Student: The target is the Rho-binding antiterminator from Pseudoalteromonas, with this sequence: MRCEHTDYLELACIKGFVLEVMTRENKSISGQAKDIVYNDQRQQCLVLNHNEQQTFILLDDISKLTALTPNSYFTTLILSD

The starting design is a 92-residue minibinder: GKYKFTKKQEKRLRANLRRAAYDVIKDEEPGLSDKEIKRKAKPLADVAEVMMKILLERGELPLSPKDLANPKFGRTNMARRYNREFWKLVNQ

Folding the sequences together gives this model.
């Protein structure tokens, strides 16, 4: 993932935006952005919280981000390379 | 300025920037001891604080004082960016 796009994810985690995340397999996952962490294979993952359950999504698997929380910074980011 | 920090927020911002400066120096100078990295991190973080406050005053940061005080900020690329650029200037 490009450095510029990681900045928007970091912003979303700090501000607690609700995101809709589309994966490269066209799977849609929604939740509140909580953190960016490394897994055991040293890959970066976005942590989403939905109904008190956490989902971990590899940053490299993300093809599209949509901010469902209204904000002045971004709405949709296309990350497919 | 236009934005005000509480005492707690300012203390947290400084901690966040020192965390970011520490990480930058550890990456750039991996042979240094923890004590030496901390000693070098302080002046970098002090400059970063001044720059962050200037950018906030100019409306050039997408972050409020509350956001800058959030512990997650200290782990961001944004927090590290100014520390790394200053580190490069000092070490050219």
């Amino acid at each position: 993932m490009r450095c510029e796009h990681t900045d928007y994810l970091e912003l979303a985690c700090i501000k607690g935006f609700v995101l809709e995340v589309m994966t490269r397999e066209n799977k849609s996952i929604s939740g509140q952005a909580k953190d960016i962490v490394y897994n055991d294979q040293r890959q970066q993952c976005l942590v989403l919280n939905h109904n008190e359950q956490q989902t971990f999504i590899l940053l490299d698997d993300i093809s599209k981000l949509t901010a469902l929380t209204p904000n002045s910074y971004f709405t949709t980011l296309i990350l497919s390379d | 300025g236009k934005y005000k920090f509480t005492k707690k927020q300012e203390k947290r911002l400084r901690a966040n920037l020192r965390r970011a400066a520490y990480d930058v120096i550890k990456d750039e100078e991996p042979g240094l001891s923890d004590k030496e990295i901390k000693r070098k991190a302080k002046p970098l973080a002090d400059v970063a604080e001044v720059m962050m406050k200037i950018l906030l005053e100019r409306g050039e940061l997408p972050l409020s004082p509350k956001d800058l005080a959030n512990p997650k900020f200290g782990r961001t690329n944004m927090a590290r960016r100014y520390n790394r650029e200053f580190w490069k200037l000092v070490n050219q």

Where does it sit?

Tutor: The site combines the target's helical stretch from Cys3 to Lys15, strand residues Lys34 to Ile36, and Tyr73 in a loop. It offers hydrophobic Leu11 and Ile14 among charged side chains. All structures and binding outcomes here are computed rather than measured.

Student: Is there any binding penalty from lysine in place of the binder's Asp67 and glutamate in place of Thr76?

Tutor: Yes, a penalty is predicted. Asp67, in helix 3, forms a salt bridge with target Lys15, and loop residue Thr76 rests on target Glu10. The mutant has no reliable pose, but both substitutions could bring like charges together. The starting design remains the incumbent, our best so far.

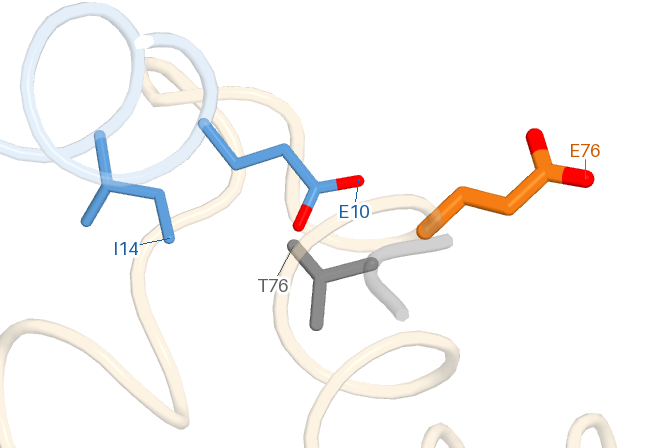
Glutamate (orange) in place of Thr76 (gray), overlaid on the earlier pose near target Glu10 and Ile14 (blue). In every panel, a dashed line is a polar contact in that particular model; only those that persist from model to model count as bonds in the text.

Student: Would isoleucine in place of both Leu63 and Asp67, with serine in place of Phe73, tighten or loosen the grip?

Tutor: Loosen it, in the prediction. The binder's Leu63, in a loop, touches target Leu11 and Ile14, and its Phe73, in helix 4, also meets Ile14. The new contacts are uncertain, but losing an aromatic ring and a salt bridge may hurt.

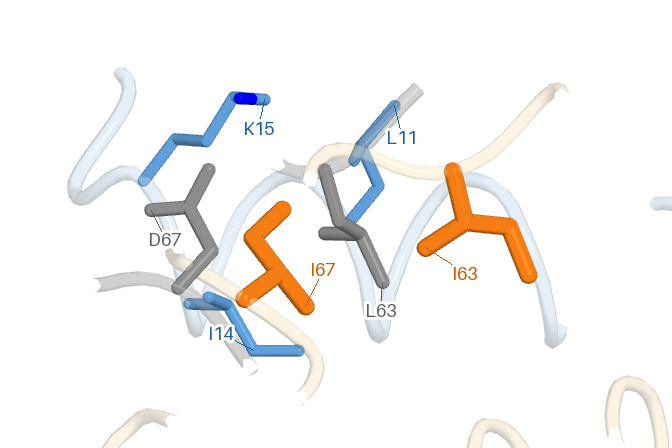
Isoleucines in place of Asp67 and Leu63, overlaid on the earlier pose near target Leu11, Ile14 and Lys15.

Student: Does a mutant with asparagine in place of Ser64, aspartate in place of Asn70 and glutamine in place of Asn77 outperform the incumbent?

Tutor: No, it is expected to underperform. Loop residues Ser64 and Asn70 only graze the target, while Asn77, in helix 5, hydrogen-bonds through its backbone to target Glu10. Glutamine could keep that bond, and without a dependable pose the loss is unexplained.

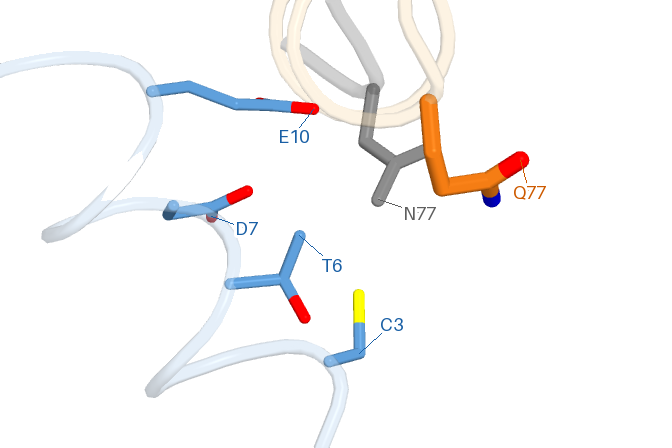
Glutamine in place of Asn77, overlaid on the earlier pose near target Cys3, Thr6, Asp7 and Glu10.

Student: True or false: leucine in place of Asp67, asparagine in place of Thr76 and tyrosine in place of Asn77 change binding very little.

Tutor: False; predicted binding deteriorates. Leucine cannot replace the salt bridge to target Lys15, which may contribute. What happens around target Glu10 is unresolved.

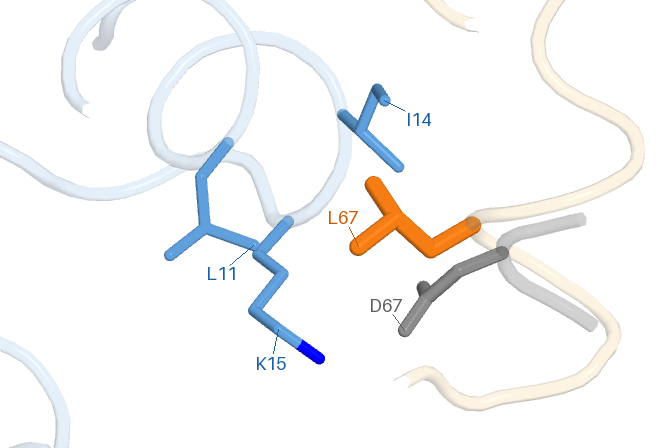
Leucine in place of Asp67, overlaid on the earlier pose near target Leu11, Ile14 and Lys15.

Student: Any penalty from glutamate in place of both Asp46 and Pro62?

Tutor: Yes, a computed penalty. Asp46, in helix 2, has no lasting target contact, but loop residue Pro62 lies against target Leu11 and Tyr73, its backbone hydrogen-bonding to Lys15 and Tyr73. The mutant's placement is unclear; flexible, charged glutamate may unsettle that fit.

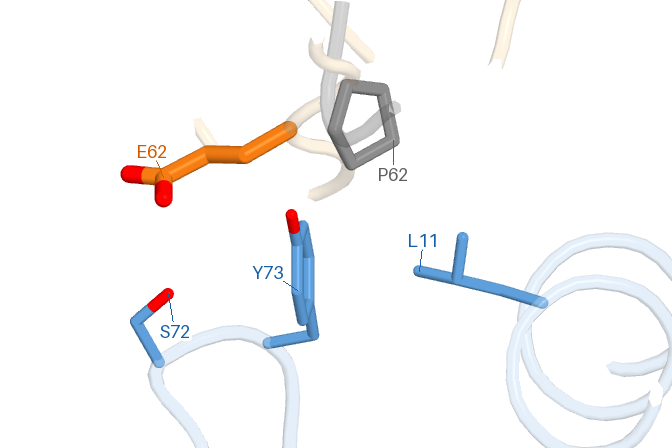
Glutamate in place of Pro62, near target Leu11, Ser72 and Tyr73.

Student: Would arginine in place of Leu63, tyrosine in place of Ser64 and leucine in place of Asp67 tighten or loosen the grip?

Tutor: Loosen it, as modelled. No convincing pose emerges, but plausibly a charge suits the target's Leu11 and Ile14 poorly, and its Lys15 again loses an acidic partner.

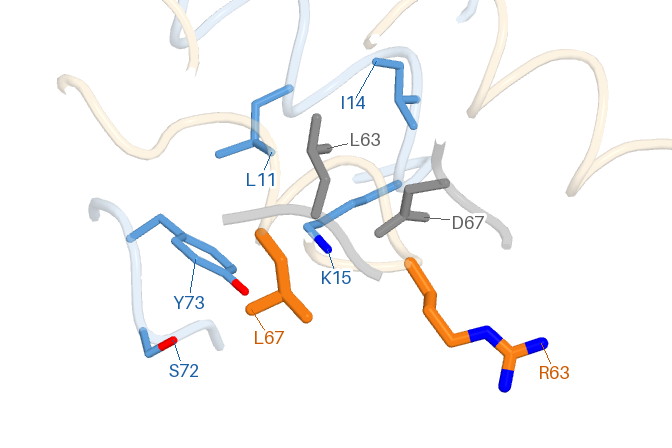
Leucine in place of Asp67 and arginine in place of Leu63, overlaid on the earlier pose near target Leu11, Ile14 and Lys15.

Student: Does the mutant with valine in place of Leu63, glutamate in place of Asn70 and tyrosine in place of Phe73 beat the incumbent?

Tutor: No, its predicted binding is weaker. Valine shortens one partner of target Ile14, and tyrosine makes another more polar. That might spoil the packing, though the new geometry is uncertain.

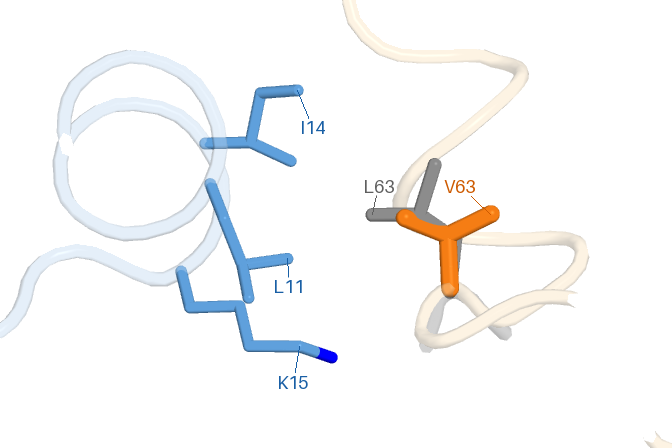
Valine in place of Leu63, near target Leu11, Ile14 and Lys15.

Student: True or false: serine in place of the binder's Thr6 and Asn70, with alanine in place of Pro43, changes binding very little.

Tutor: True, as predicted, so the incumbent stays. Positions 6 and 43 make no steady target contact, and Ser70 brushes target Ile14 as asparagine does. Binder Leu63 loses Ile14, while Lys72 gains it and a hydrogen bond to the target's Cys13 backbone, perhaps an even trade.

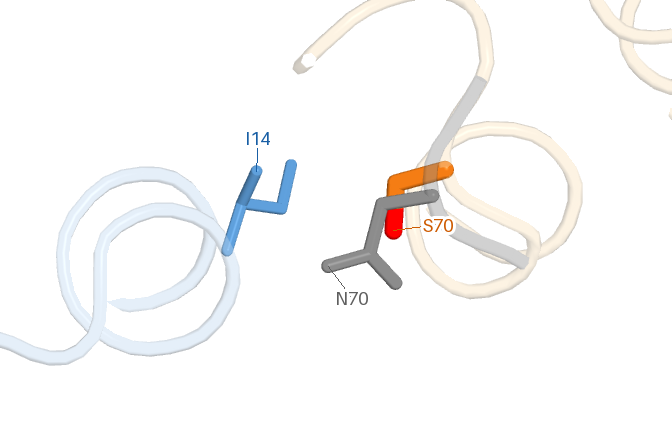
Serine in place of Asn70, near target Ile14.

Student: Any penalty from methionine in place of Leu63, lysine in place of Arg75 and leucine in place of Met78?

Tutor: Yes, one is expected. Arg75, in helix 4, pairs with target Asp35, and Met78, in helix 5, skims target Asp7 and Glu10. Charge and hydrophobicity are preserved, so shape may matter, but there is no trustworthy pose to show where.

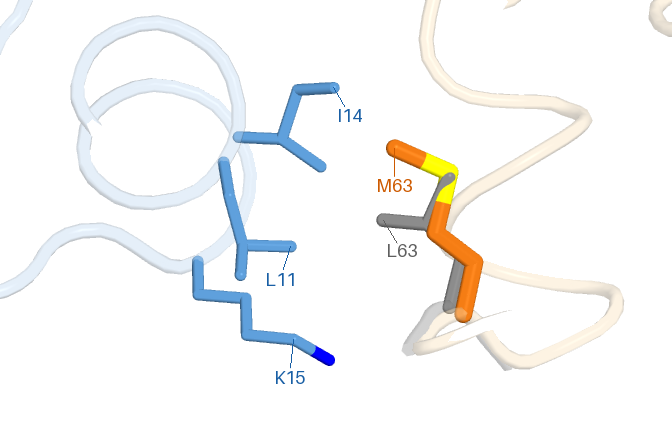
Methionine in place of Leu63, near target Leu11, Ile14 and Lys15.

Student: Would asparagine in place of Asp67 and leucine in place of Asn77 tighten or loosen the grip?

Tutor: The modelled grip loosens. Asparagine keeps aspartate's size but removes the charge facing target Lys15. That is a plausible cause, although the contacts are unresolved and Leu77 could share the blame.

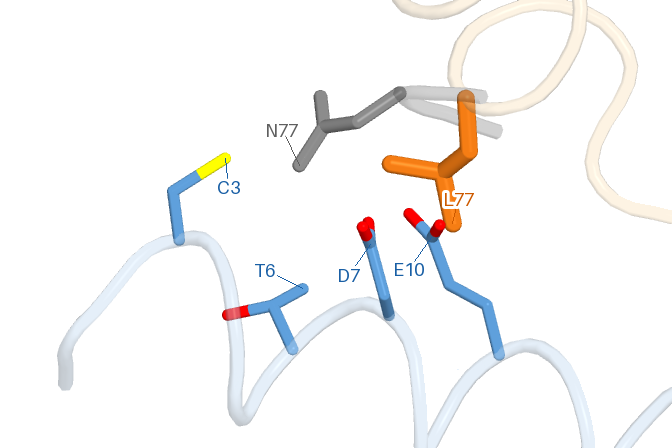
Leucine in place of Asn77, overlaid on the earlier pose near target Cys3, Thr6, Asp7 and Glu10.

Student: Does the mutant with arginine in place of Lys72 and proline in place of Arg81 outperform the incumbent?

Tutor: No, it underperforms in the prediction. Lys72, in helix 4, hydrogen-bonds to the target's Lys34 backbone, and Arg81 forms a salt bridge with target Asp7. The mutant cannot be placed reliably, but proline removes that charge and may distort helix 5.

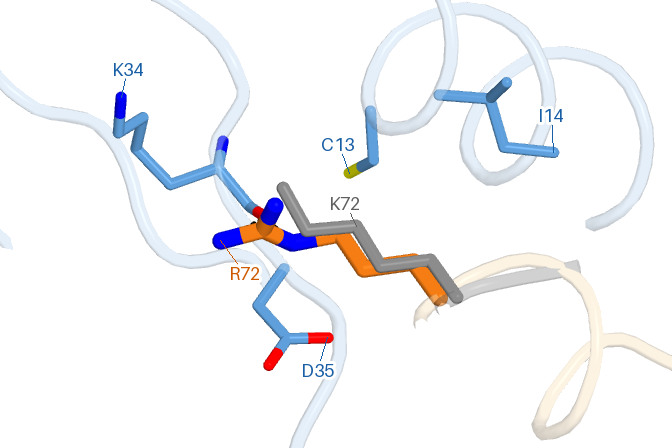
Arginine in place of Lys72, near target Cys13, Ile14, Lys34 and Asp35.

Student: True or false: methionine in place of Leu63, isoleucine in place of Phe73 and tyrosine in place of Met78 change binding very little.

Tutor: False; computed binding worsens. The hydrophobic surface facing target Leu11 and Ile14 is reshaped and perhaps fits less well, though the new contacts are unknown.

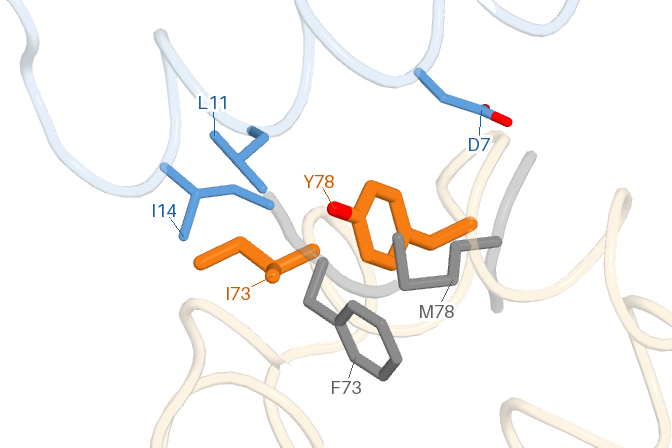
Tyrosine in place of Met78 and isoleucine in place of Phe73, near target Asp7, Leu11 and Ile14.

Student: Any penalty from leucine in place of Met78 and histidine in place of Arg81?

Tutor: Yes, a predicted one. The pose is doubtful, but histidine, shorter and mostly neutral, probably cannot sustain arginine's salt bridge with target Asp7.

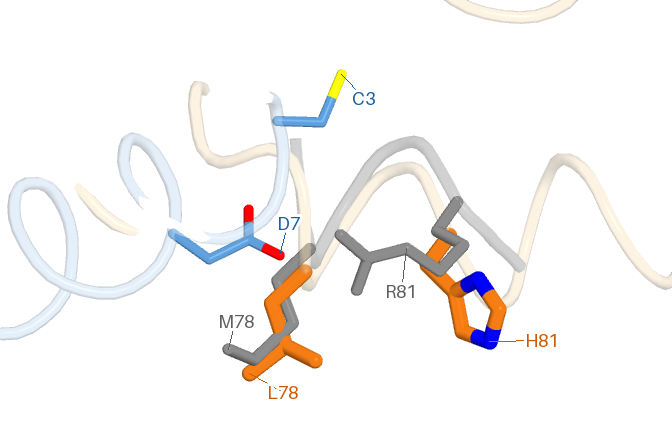
Leucine in place of Met78 and histidine in place of Arg81, near target Cys3 and Asp7.

Student: Would glutamate in place of Ile54, tyrosine in place of Thr76 and arginine in place of Asn77 tighten or loosen the grip?

Tutor: Tighten it greatly, by prediction. Where threonine meets only target Glu10, Tyr76 also covers Cys13 and Ile14 and hydrogen-bonds to Asp35. Arg77 keeps the backbone bond to Glu10 and reaches target Cys3 and Thr6. Position 54, in helix 2, has no steady contact either way. The longer side chains probably help by spanning more of the site, though no substitution is tested alone. All three enter the new incumbent.

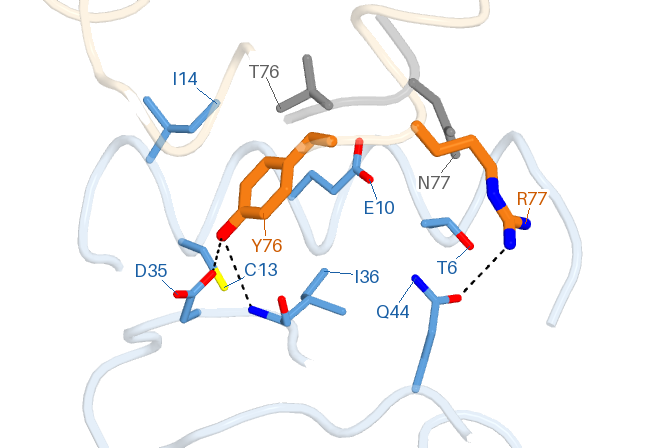
Tyrosine in place of Thr76 and arginine in place of Asn77, near target Thr6, Glu10, Cys13, Ile14 and Asp35.

Student: Does the mutant with phenylalanine in place of Leu63, alanine in place of Tyr76 and tryptophan in place of Arg77 outperform that incumbent?

Tutor: No, its predicted binding is far weaker. Ala76 touches target Glu10 and Ile36 but loses Cys13, Ile14 and Asp35, and Trp77 retains only the backbone bond. Phe63 spreads from target Ile14 onto Asp7, Glu10 and Leu11, yet the binder shifts and its Pro62 loses its hydrogen bonds. The added packing apparently cannot compensate.

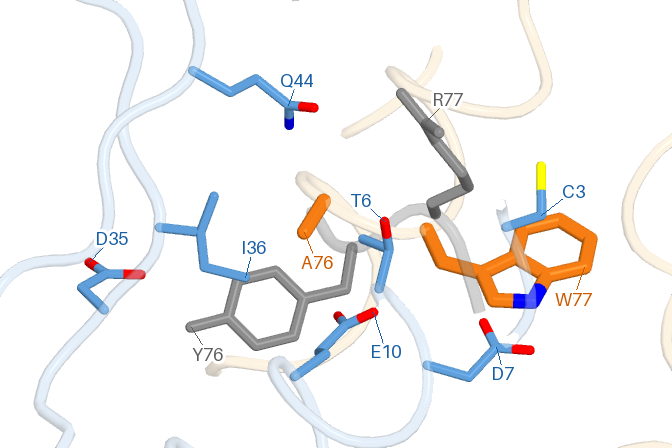
Alanine in place of Tyr76 and tryptophan in place of Arg77, near target Cys3, Thr6, Glu10, Asp35 and Ile36.

Student: True or false: proline in place of Val50 and lysine in place of Arg58 change binding very little.

Tutor: False; modelled binding improves, and both join the incumbent. Neither helix 2 position has a steady target contact before or after. Binder Arg77 gains a hydrogen bond to the target's Cys3 backbone. Proline might adjust the helix, but the contacts do not clearly explain the gain.

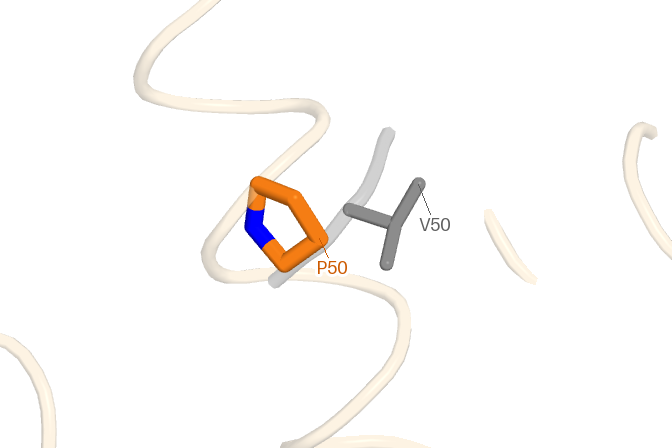
Proline in place of Val50, with no target residue close enough to draw.

Student: Any penalty from alanine in place of Asp23 and glutamate in place of Asp67?

Tutor: None predicted, and no bonus either, so the incumbent stands. Position 23, in helix 1, is off the interface. Glu67 keeps the contact with target Ile14 and the salt bridge to Lys15, suggesting either acid serves. Hydrogen bonds to the target's Cys3 and Cys13 backbones disappear without evident cost.

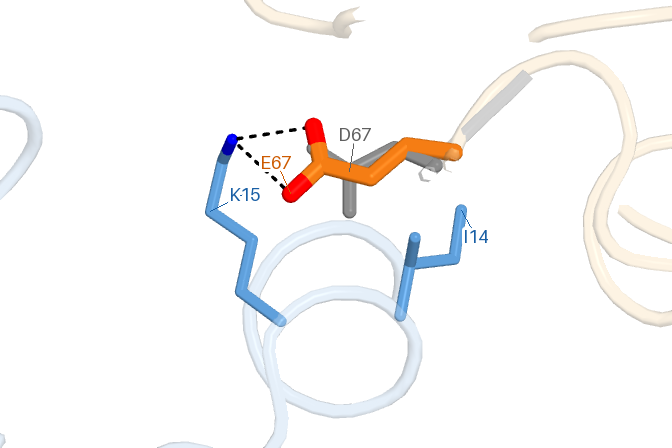
Glutamate in place of Asp67, near target Ile14 and Lys15.

Student: Would glutamate in place of both Lys8 and Asp67, with tyrosine in place of Trp87, tighten or loosen the grip?

Tutor: Likely neither, the prediction says. Positions 8 and 87, in helices 1 and 5, make no lasting target contact, and Glu67 again pairs with target Lys15. Binder Arg77 loses its Cys3 hydrogen bond and a salt bridge with target Asp7, so neither seems essential.

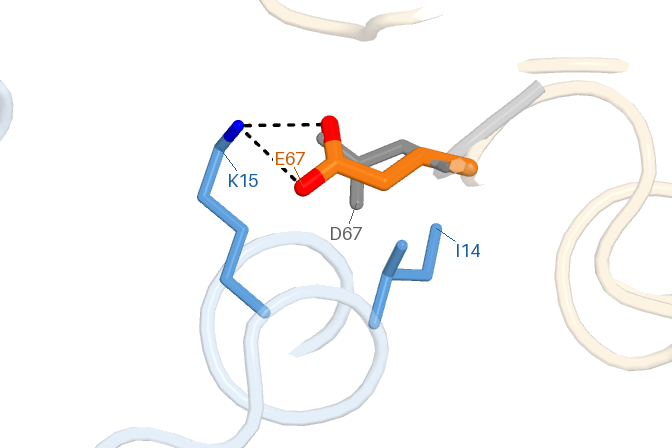
Glutamate in place of Asp67, beside target Ile14 and Lys15.

Student: Which design is best overall?

Tutor: The incumbent carrying Pro50, Glu54, Lys58, Tyr76 and Arg77. It has a confidently modelled interface and is predicted to bind far better than the start: GKYKFTKKQEKRLRANLRRAAYDVIKDEEPGLSDKEIKRKAKPLADVAEPMMKELLEKGELPLSPKDLANPKFGRYRMARRYNREFWKLVNQ

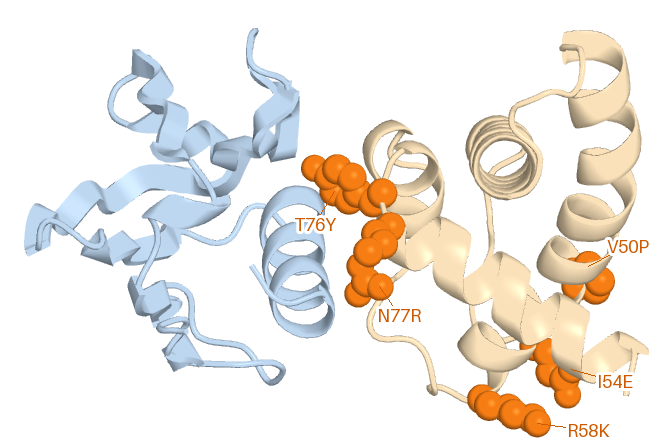
The whole final complex, with the target pale blue, the binder pale orange and side chains that differ from the start as orange spheres.

Student: So what does this target want from a binder?

Tutor: The predictions favor hydrophobic cover for target Leu11 and Ile14, supplied by binder Pro62, Leu63, Phe73 and Met78. Around that, they favor complementary charges: an acid at 67 for target Lys15, Arg75 for target Asp35 and Arg81 for target Asp7, with Lys72 bonding to the target's backbone. They also favor reach, with Tyr76 linking the target's helix and strand and Arg77 extending toward its Cys3.

Because the substitutions come in groups, individual roles are inferences. Still, the predictions argue against removing those charges, reshaping the hydrophobic patch or putting a charge in it, and making position 76 tiny or acidic.